A nanobody against a GAK system XXXCH domain protein

An aspartate sat on one of the target's helices, surrounded by other acidic side chains and close to a leucine and a histidine. It belonged to a GAK system XXXCH domain-containing protein from Desulfonatronovibrio, and the binder facing it was a nanobody. Every structure and binding effect here was computed by a predictive model, and none was measured.

Target sequence: MDFKTLKSELEKVYANISQQIDNNSMPEVQSLQEFTRLSRMMPMLAEDEWIGEAEDFAHLATQLLQAAKKNDFKTVVQLADSLDDAQRFCHKTFR

Starting nanobody: DVQLVESGGGLVQPGGSLRLSCAASESPVEYHSFAWYRQGPGEQRELVAVIFILGTTRYADSVKGRFTISRDNAKNMVYLLMSNLRPEDTAVYYCNRRNRDPWGQGTQVTVSS

Residues are numbered sequentially along each chain, without antibody numbering. Each round edited the incumbent, the best nanobody so far.

Round 1. We began with P28→I in CDR1, where proline had rested on target Q78, and L54→T in CDR2, where leucine had lain against target E55 and H59, its backbone hydrogen-bonded to D56. Following these edits, the binder was predicted to bind more tightly, and both stayed. I28 only grazed Q78, while T54 kept leucine's contacts. Binder H32 moved its hydrogen bond from target S82 to D85, and binder R97 lost its salt bridges. Threonine may suit this polar surface, but neither edit was isolated.

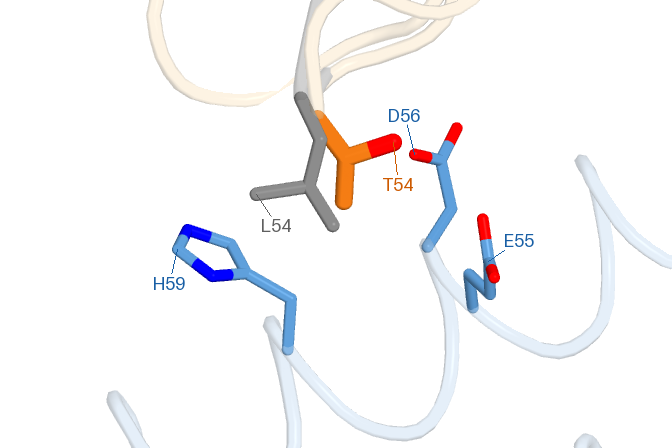
L54→T beside target E55, D56 and H59, with the old side chain gray, the new one orange and target residues blue. In every panel, a dashed line is a polar contact in that particular model; the description keeps to bonds found in a majority of the models.

Round 2. Next came T56→S in CDR2 and R98→W in CDR3. Threonine had brushed target E55; arginine had formed a salt bridge with target E53, a backbone hydrogen bond to R88 and a contact with F89. For this variant, we expected stronger binding, and it became the incumbent. S56 and W98 only skimmed target G52 and E53, respectively, but binder H32 and S33 gained hydrogen bonds to target S82 and D56. The benefit may have been indirect.

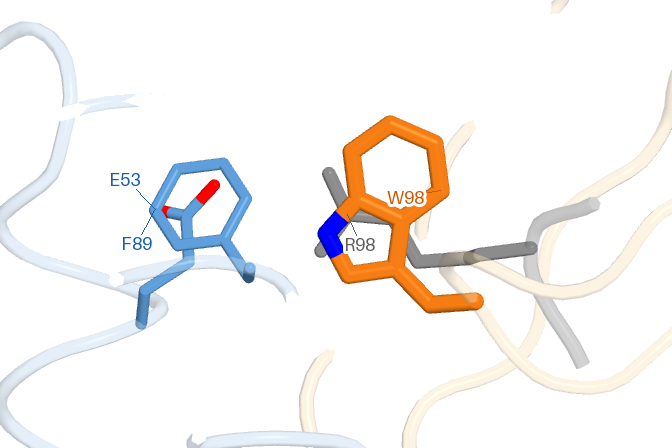
R98→W with target E53 and F89.

Round 3. F52→Y in CDR2 was paired with W98→R. Phenylalanine had packed against target G52, E53 and D56, while tryptophan had hardly reached E53. The variant was predicted to bind far less strongly. The model could not place it reliably, leaving no contacts to say which edit was responsible.

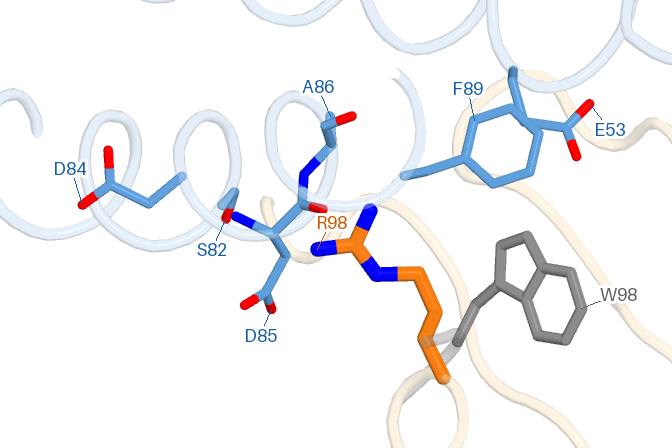
W98→R, laid onto the earlier design's pose, near target E53, D85 and F89.

Round 4. S33→M replaced a CDR1 serine hydrogen-bonded to target D56, and F52→W enlarged the ring over target G52, E53 and D56. In this model, the pair appeared to leave the binder much worse at binding. No dependable pose emerged. Both edits added bulk near D56, so crowding was plausible.

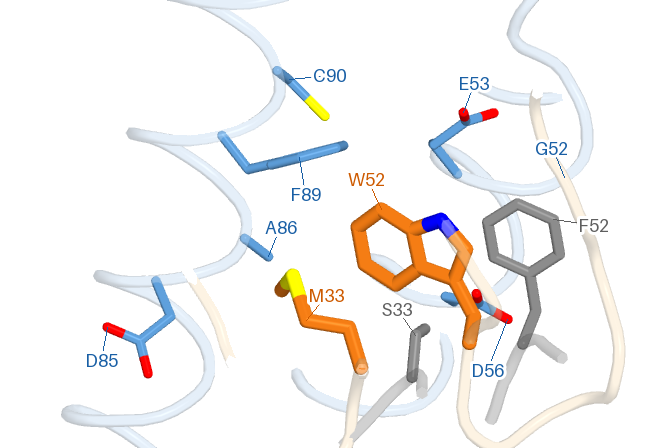
F52→W and S33→M with target G52, E53, D56 and F89.

Round 5. F52→V removed that ring, while R97→F replaced a CDR3 arginine in faint contact with target D81 and D85. Following these edits, predicted binding was far weaker, and the pose was uncertain. Valine may have covered too little surface, or phenylalanine may have suited the acidic patch poorly.

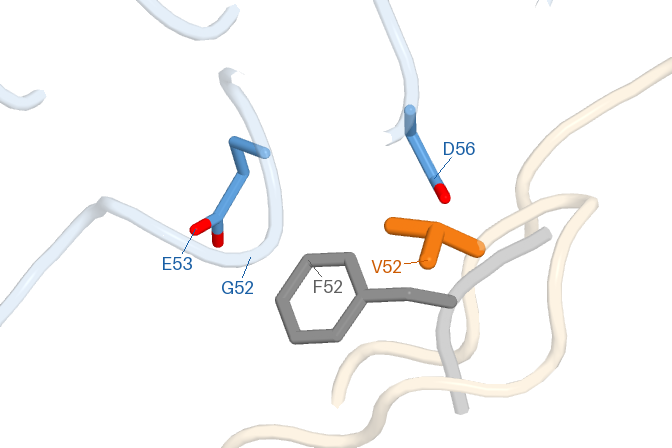
F52→V against target G52, E53 and D56.

Round 6. F52→Y came alone, adding a hydroxyl to the ring on target G52, E53 and D56. Here we expected weaker binding than the incumbent's. Tyrosine kept the packing and even hydrogen-bonded to E53, so the contacts did not explain the loss. Perhaps accommodating the hydroxyl cost more than its bond returned.

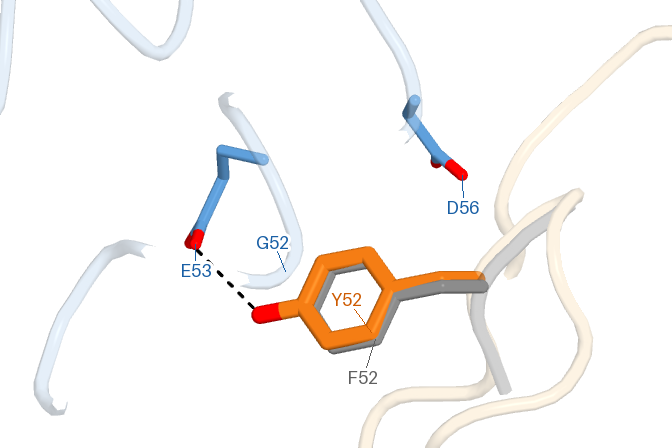
F52→Y against target G52, E53 and D56.

Round 7. CDR1 received S27→A and Y31→W. The serine had made a backbone hydrogen bond to target Q78; the tyrosine had lain on target Q78 and L79, its backbone bonded to S82. As modelled, this variant bound about as strongly, and the incumbent stayed. A27 had no stable contact, while W31 kept L79 and S82 and exchanged Q78 for target Q63. Another large aromatic seemed acceptable there.

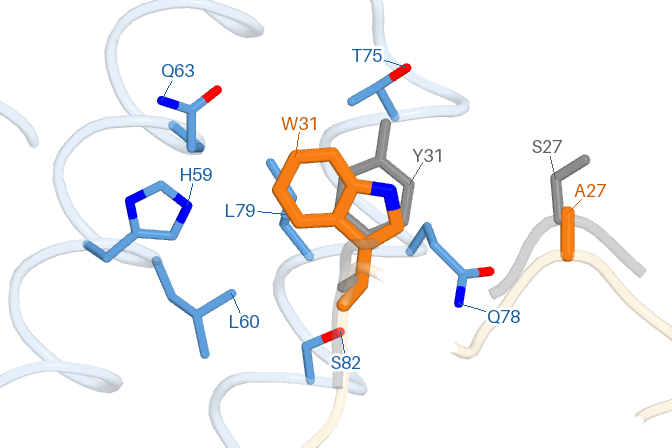
Y31→W and S27→A with target Q63, Q78, L79 and S82.

Round 8. S33→R replaced the serine bonded to target D56. In the model, this edit appeared to make the binder far poorer at binding, with no trustworthy pose. Arginine offered a complementary charge, but there was probably too little room for it.

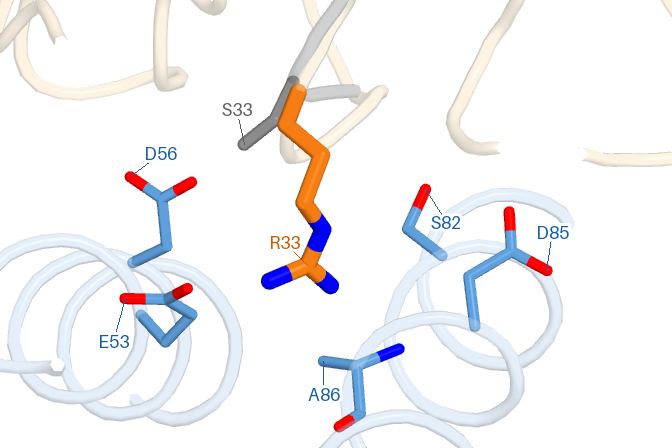
S33→R, laid onto the earlier design's pose, among target E53, D56, S82 and D85.

Round 9. Y31→N removed the ring on target Q78 and L79, and T54→S trimmed the threonine against target E55 and H59. With these edits, the binder was predicted to hold much less tightly. Its placement was unresolved. Both side chains had shrunk, so either could have surrendered useful packing.

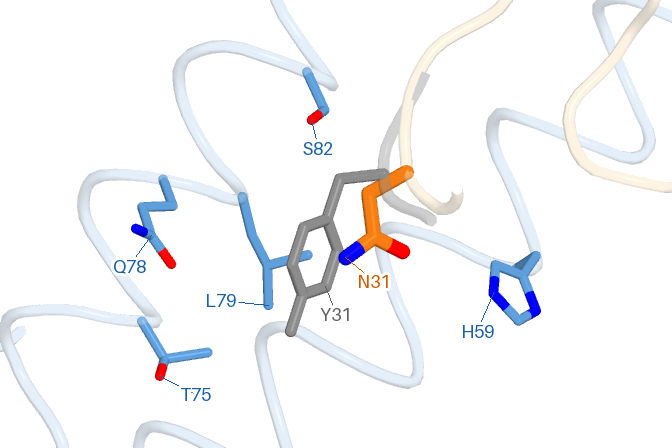
Y31→N near target Q78, L79 and S82.

Round 10. CDR2 received I53→L and S56→D. Isoleucine had packed against target D56, H59 and L60, also bonding to D56 through its backbone; serine had grazed target G52. For this pair, we expected far weaker binding. Leucine kept those contacts, but the new aspartate sat near target E55, and binder T54 lost touch with H59. Charge repulsion was the likelier cause, although leucine's different shape could have contributed.

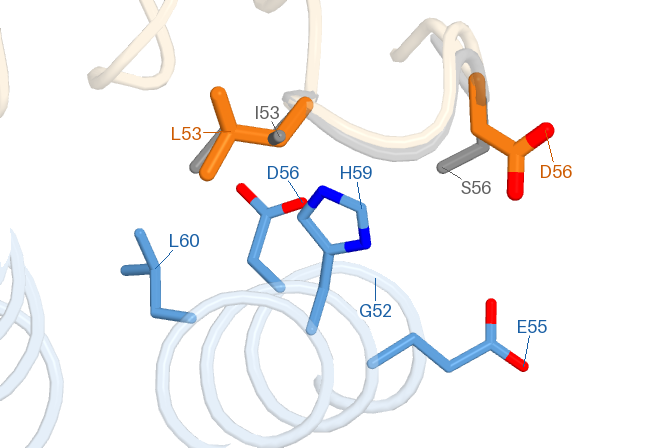
I53→L and S56→D with target G52, E55, D56, H59 and L60.

Round 11. H32→Y changed a CDR1 histidine that had packed against target D81 and S82 and hydrogen-bonded to S82 and D85. The variant was computed to bind about as well, and was not kept. Tyrosine bonded to target Q78 and D81 instead and lay along D81, S82 and D85, while binder S27 lost its bond to Q78. Gains and losses seemingly balanced.

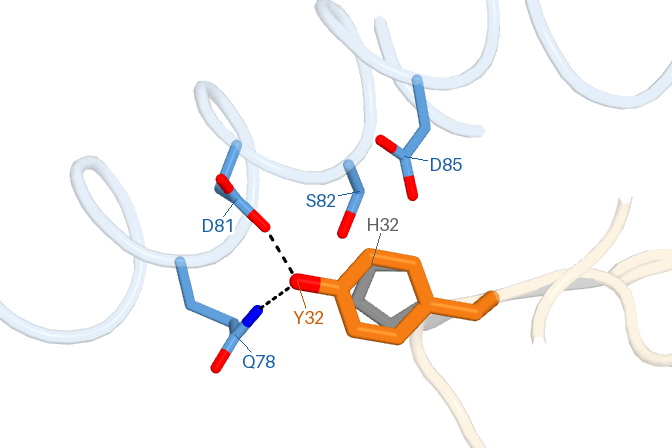
H32→Y with target Q78, D81, S82 and D85.

Round 12. S33→A removed the hydroxyl bonded to target D56, and F52→H put a smaller, polar ring over target G52, E53 and D56. In this model, the binder appeared far worse at binding and had no reliable pose. Earlier results at position 52 cast suspicion on histidine, without isolating it.

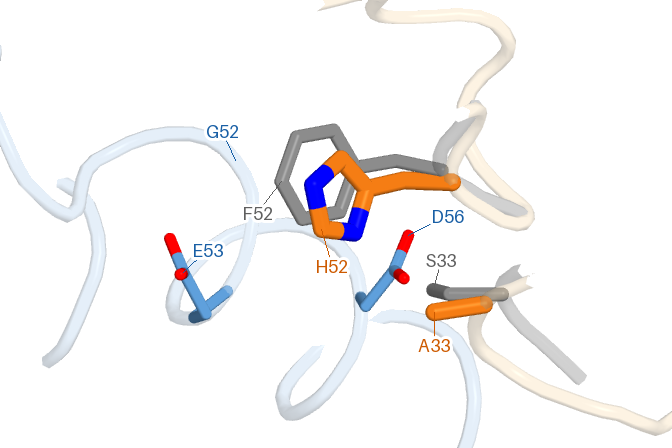
F52→H and S33→A, laid onto the earlier design's pose, with target G52, E53 and D56.

Round 13. Y31→S, on its own, took the ring off target Q78 and L79. Following this edit, computed binding was much weaker. Serine kept the backbone bond to target S82 but none of the packing, and binder S27 also let go of Q78. New bonds from binder H32 and R97 to target D81 did not compensate, suggesting that the aromatic surface mattered.

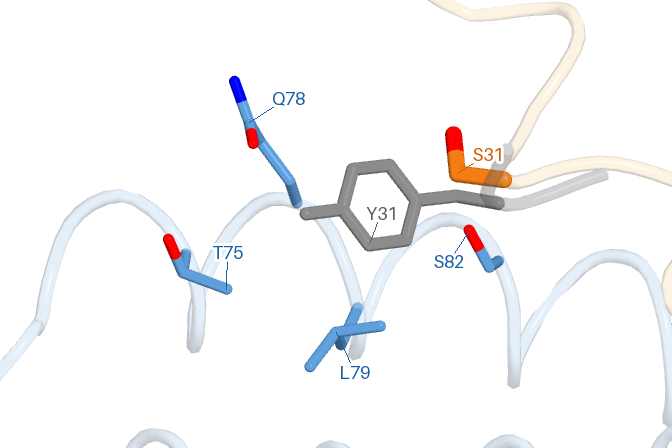
Y31→S with target Q78, L79 and S82.

Round 14. H32→Y and S33→A came together, replacing the histidine bonded to target S82 and D85 and the serine bonded to target D56. We expected stronger binding for this variant, and both edits stayed. Y32 hydrogen-bonded to target Q78 and D81, while A33 scarcely touched D56. Since tyrosine alone had been neutral, alanine apparently supplied the difference, perhaps only in its company. The serine's hydrogen bond seemed dispensable.

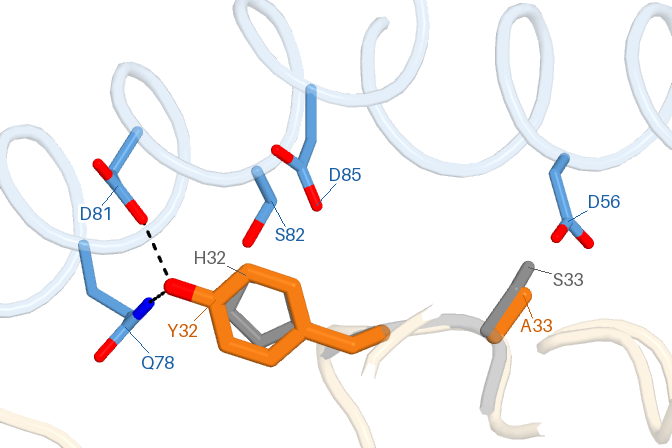
H32→Y and S33→A with target D56, Q78, D81, S82 and D85.

Round 15. T54→H replaced the threonine against target E55 and H59, and S56→T enlarged the serine grazing target G52. The variant was predicted to bind less strongly. H54 added hydrogen bonds to target E55 and D56, and T56 made no lasting contact, so the contacts left the decline unexplained. Restoring threonine at 56 may have undone part of the gain from round 2.

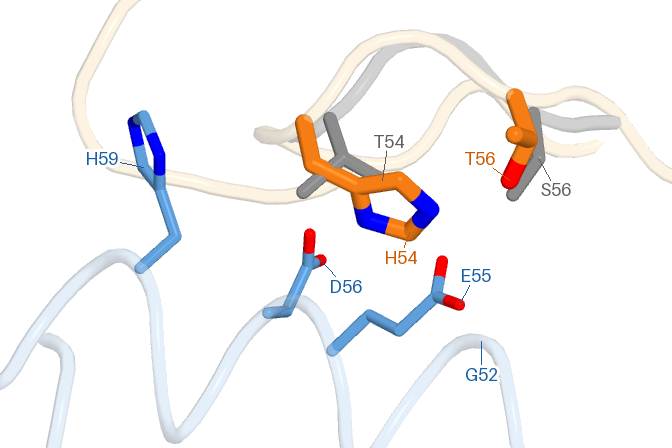
T54→H and S56→T with target G52, E55, D56 and H59.

Round 16. W98→R replaced the tryptophan, which by then rested on target E53 and F89. In this model, the edit appeared to leave the binder better at binding, and it was kept. Arginine regained its salt bridge to E53 and still lay against F89, while the backbones of binder R97 and R98 bonded to target R88. A long, positively charged side chain plausibly served both acid and ring. The gain in round 2 may therefore have come from S56, or depended on the surrounding residues.

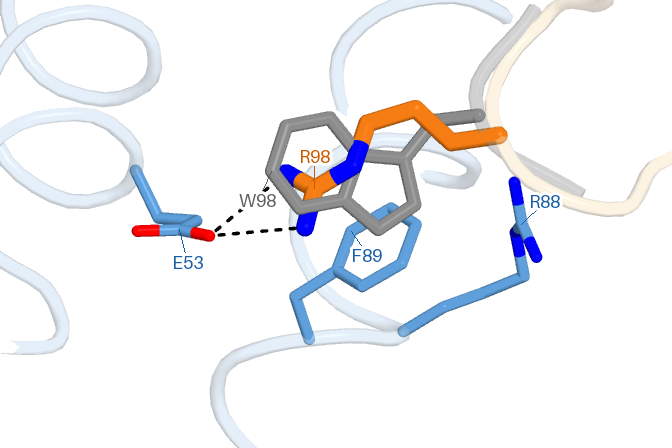
W98→R with target E53, R88 and F89.

That design was the overall best, carrying P28→I, H32→Y, S33→A, L54→T and T56→S. It had a confidently modelled interface and was predicted to bind far better than the starting nanobody.

Final nanobody: DVQLVESGGGLVQPGGSLRLSCAASESIVEYYAFAWYRQGPGEQRELVAVIFITGSTRYADSVKGRFTISRDNAKNMVYLLMSNLRPEDTAVYYCNRRNRDPWGQGTQVTVSS

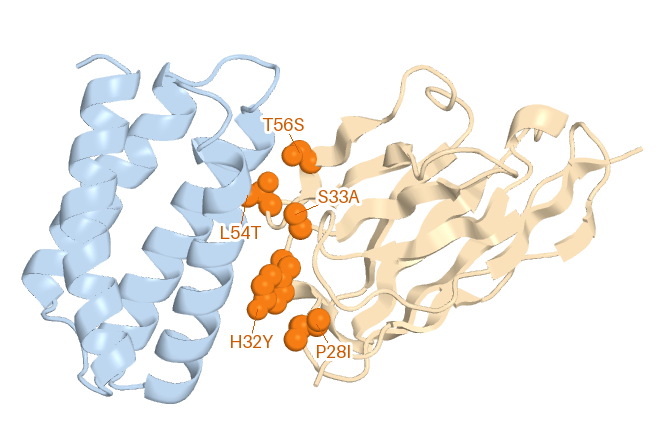
The final complex, with the target pale blue, the binder pale orange and side chains that differ from the start as orange spheres.

So what did this target want? The predictions favored a large aromatic at binder position 31, over target L79, and phenylalanine at 52, across target G52, E53 and D56. Binder I53 and T54 held target D56 through their backbones, and their side chains lay against L60 and H59. Tyrosine at 32, reaching target Q78 and D81, was favored together with alanine at 33, and serine suited 56. Arginines met the target's acids: binder R58 and R98 paired with E53, and R100 with D81 and D85. The predictions argued against shrinking 31, replacing F52, adding bulk at 33 and, less certainly, placing a negative charge near target E55. An extra hydrogen bond was no guarantee of better predicted binding.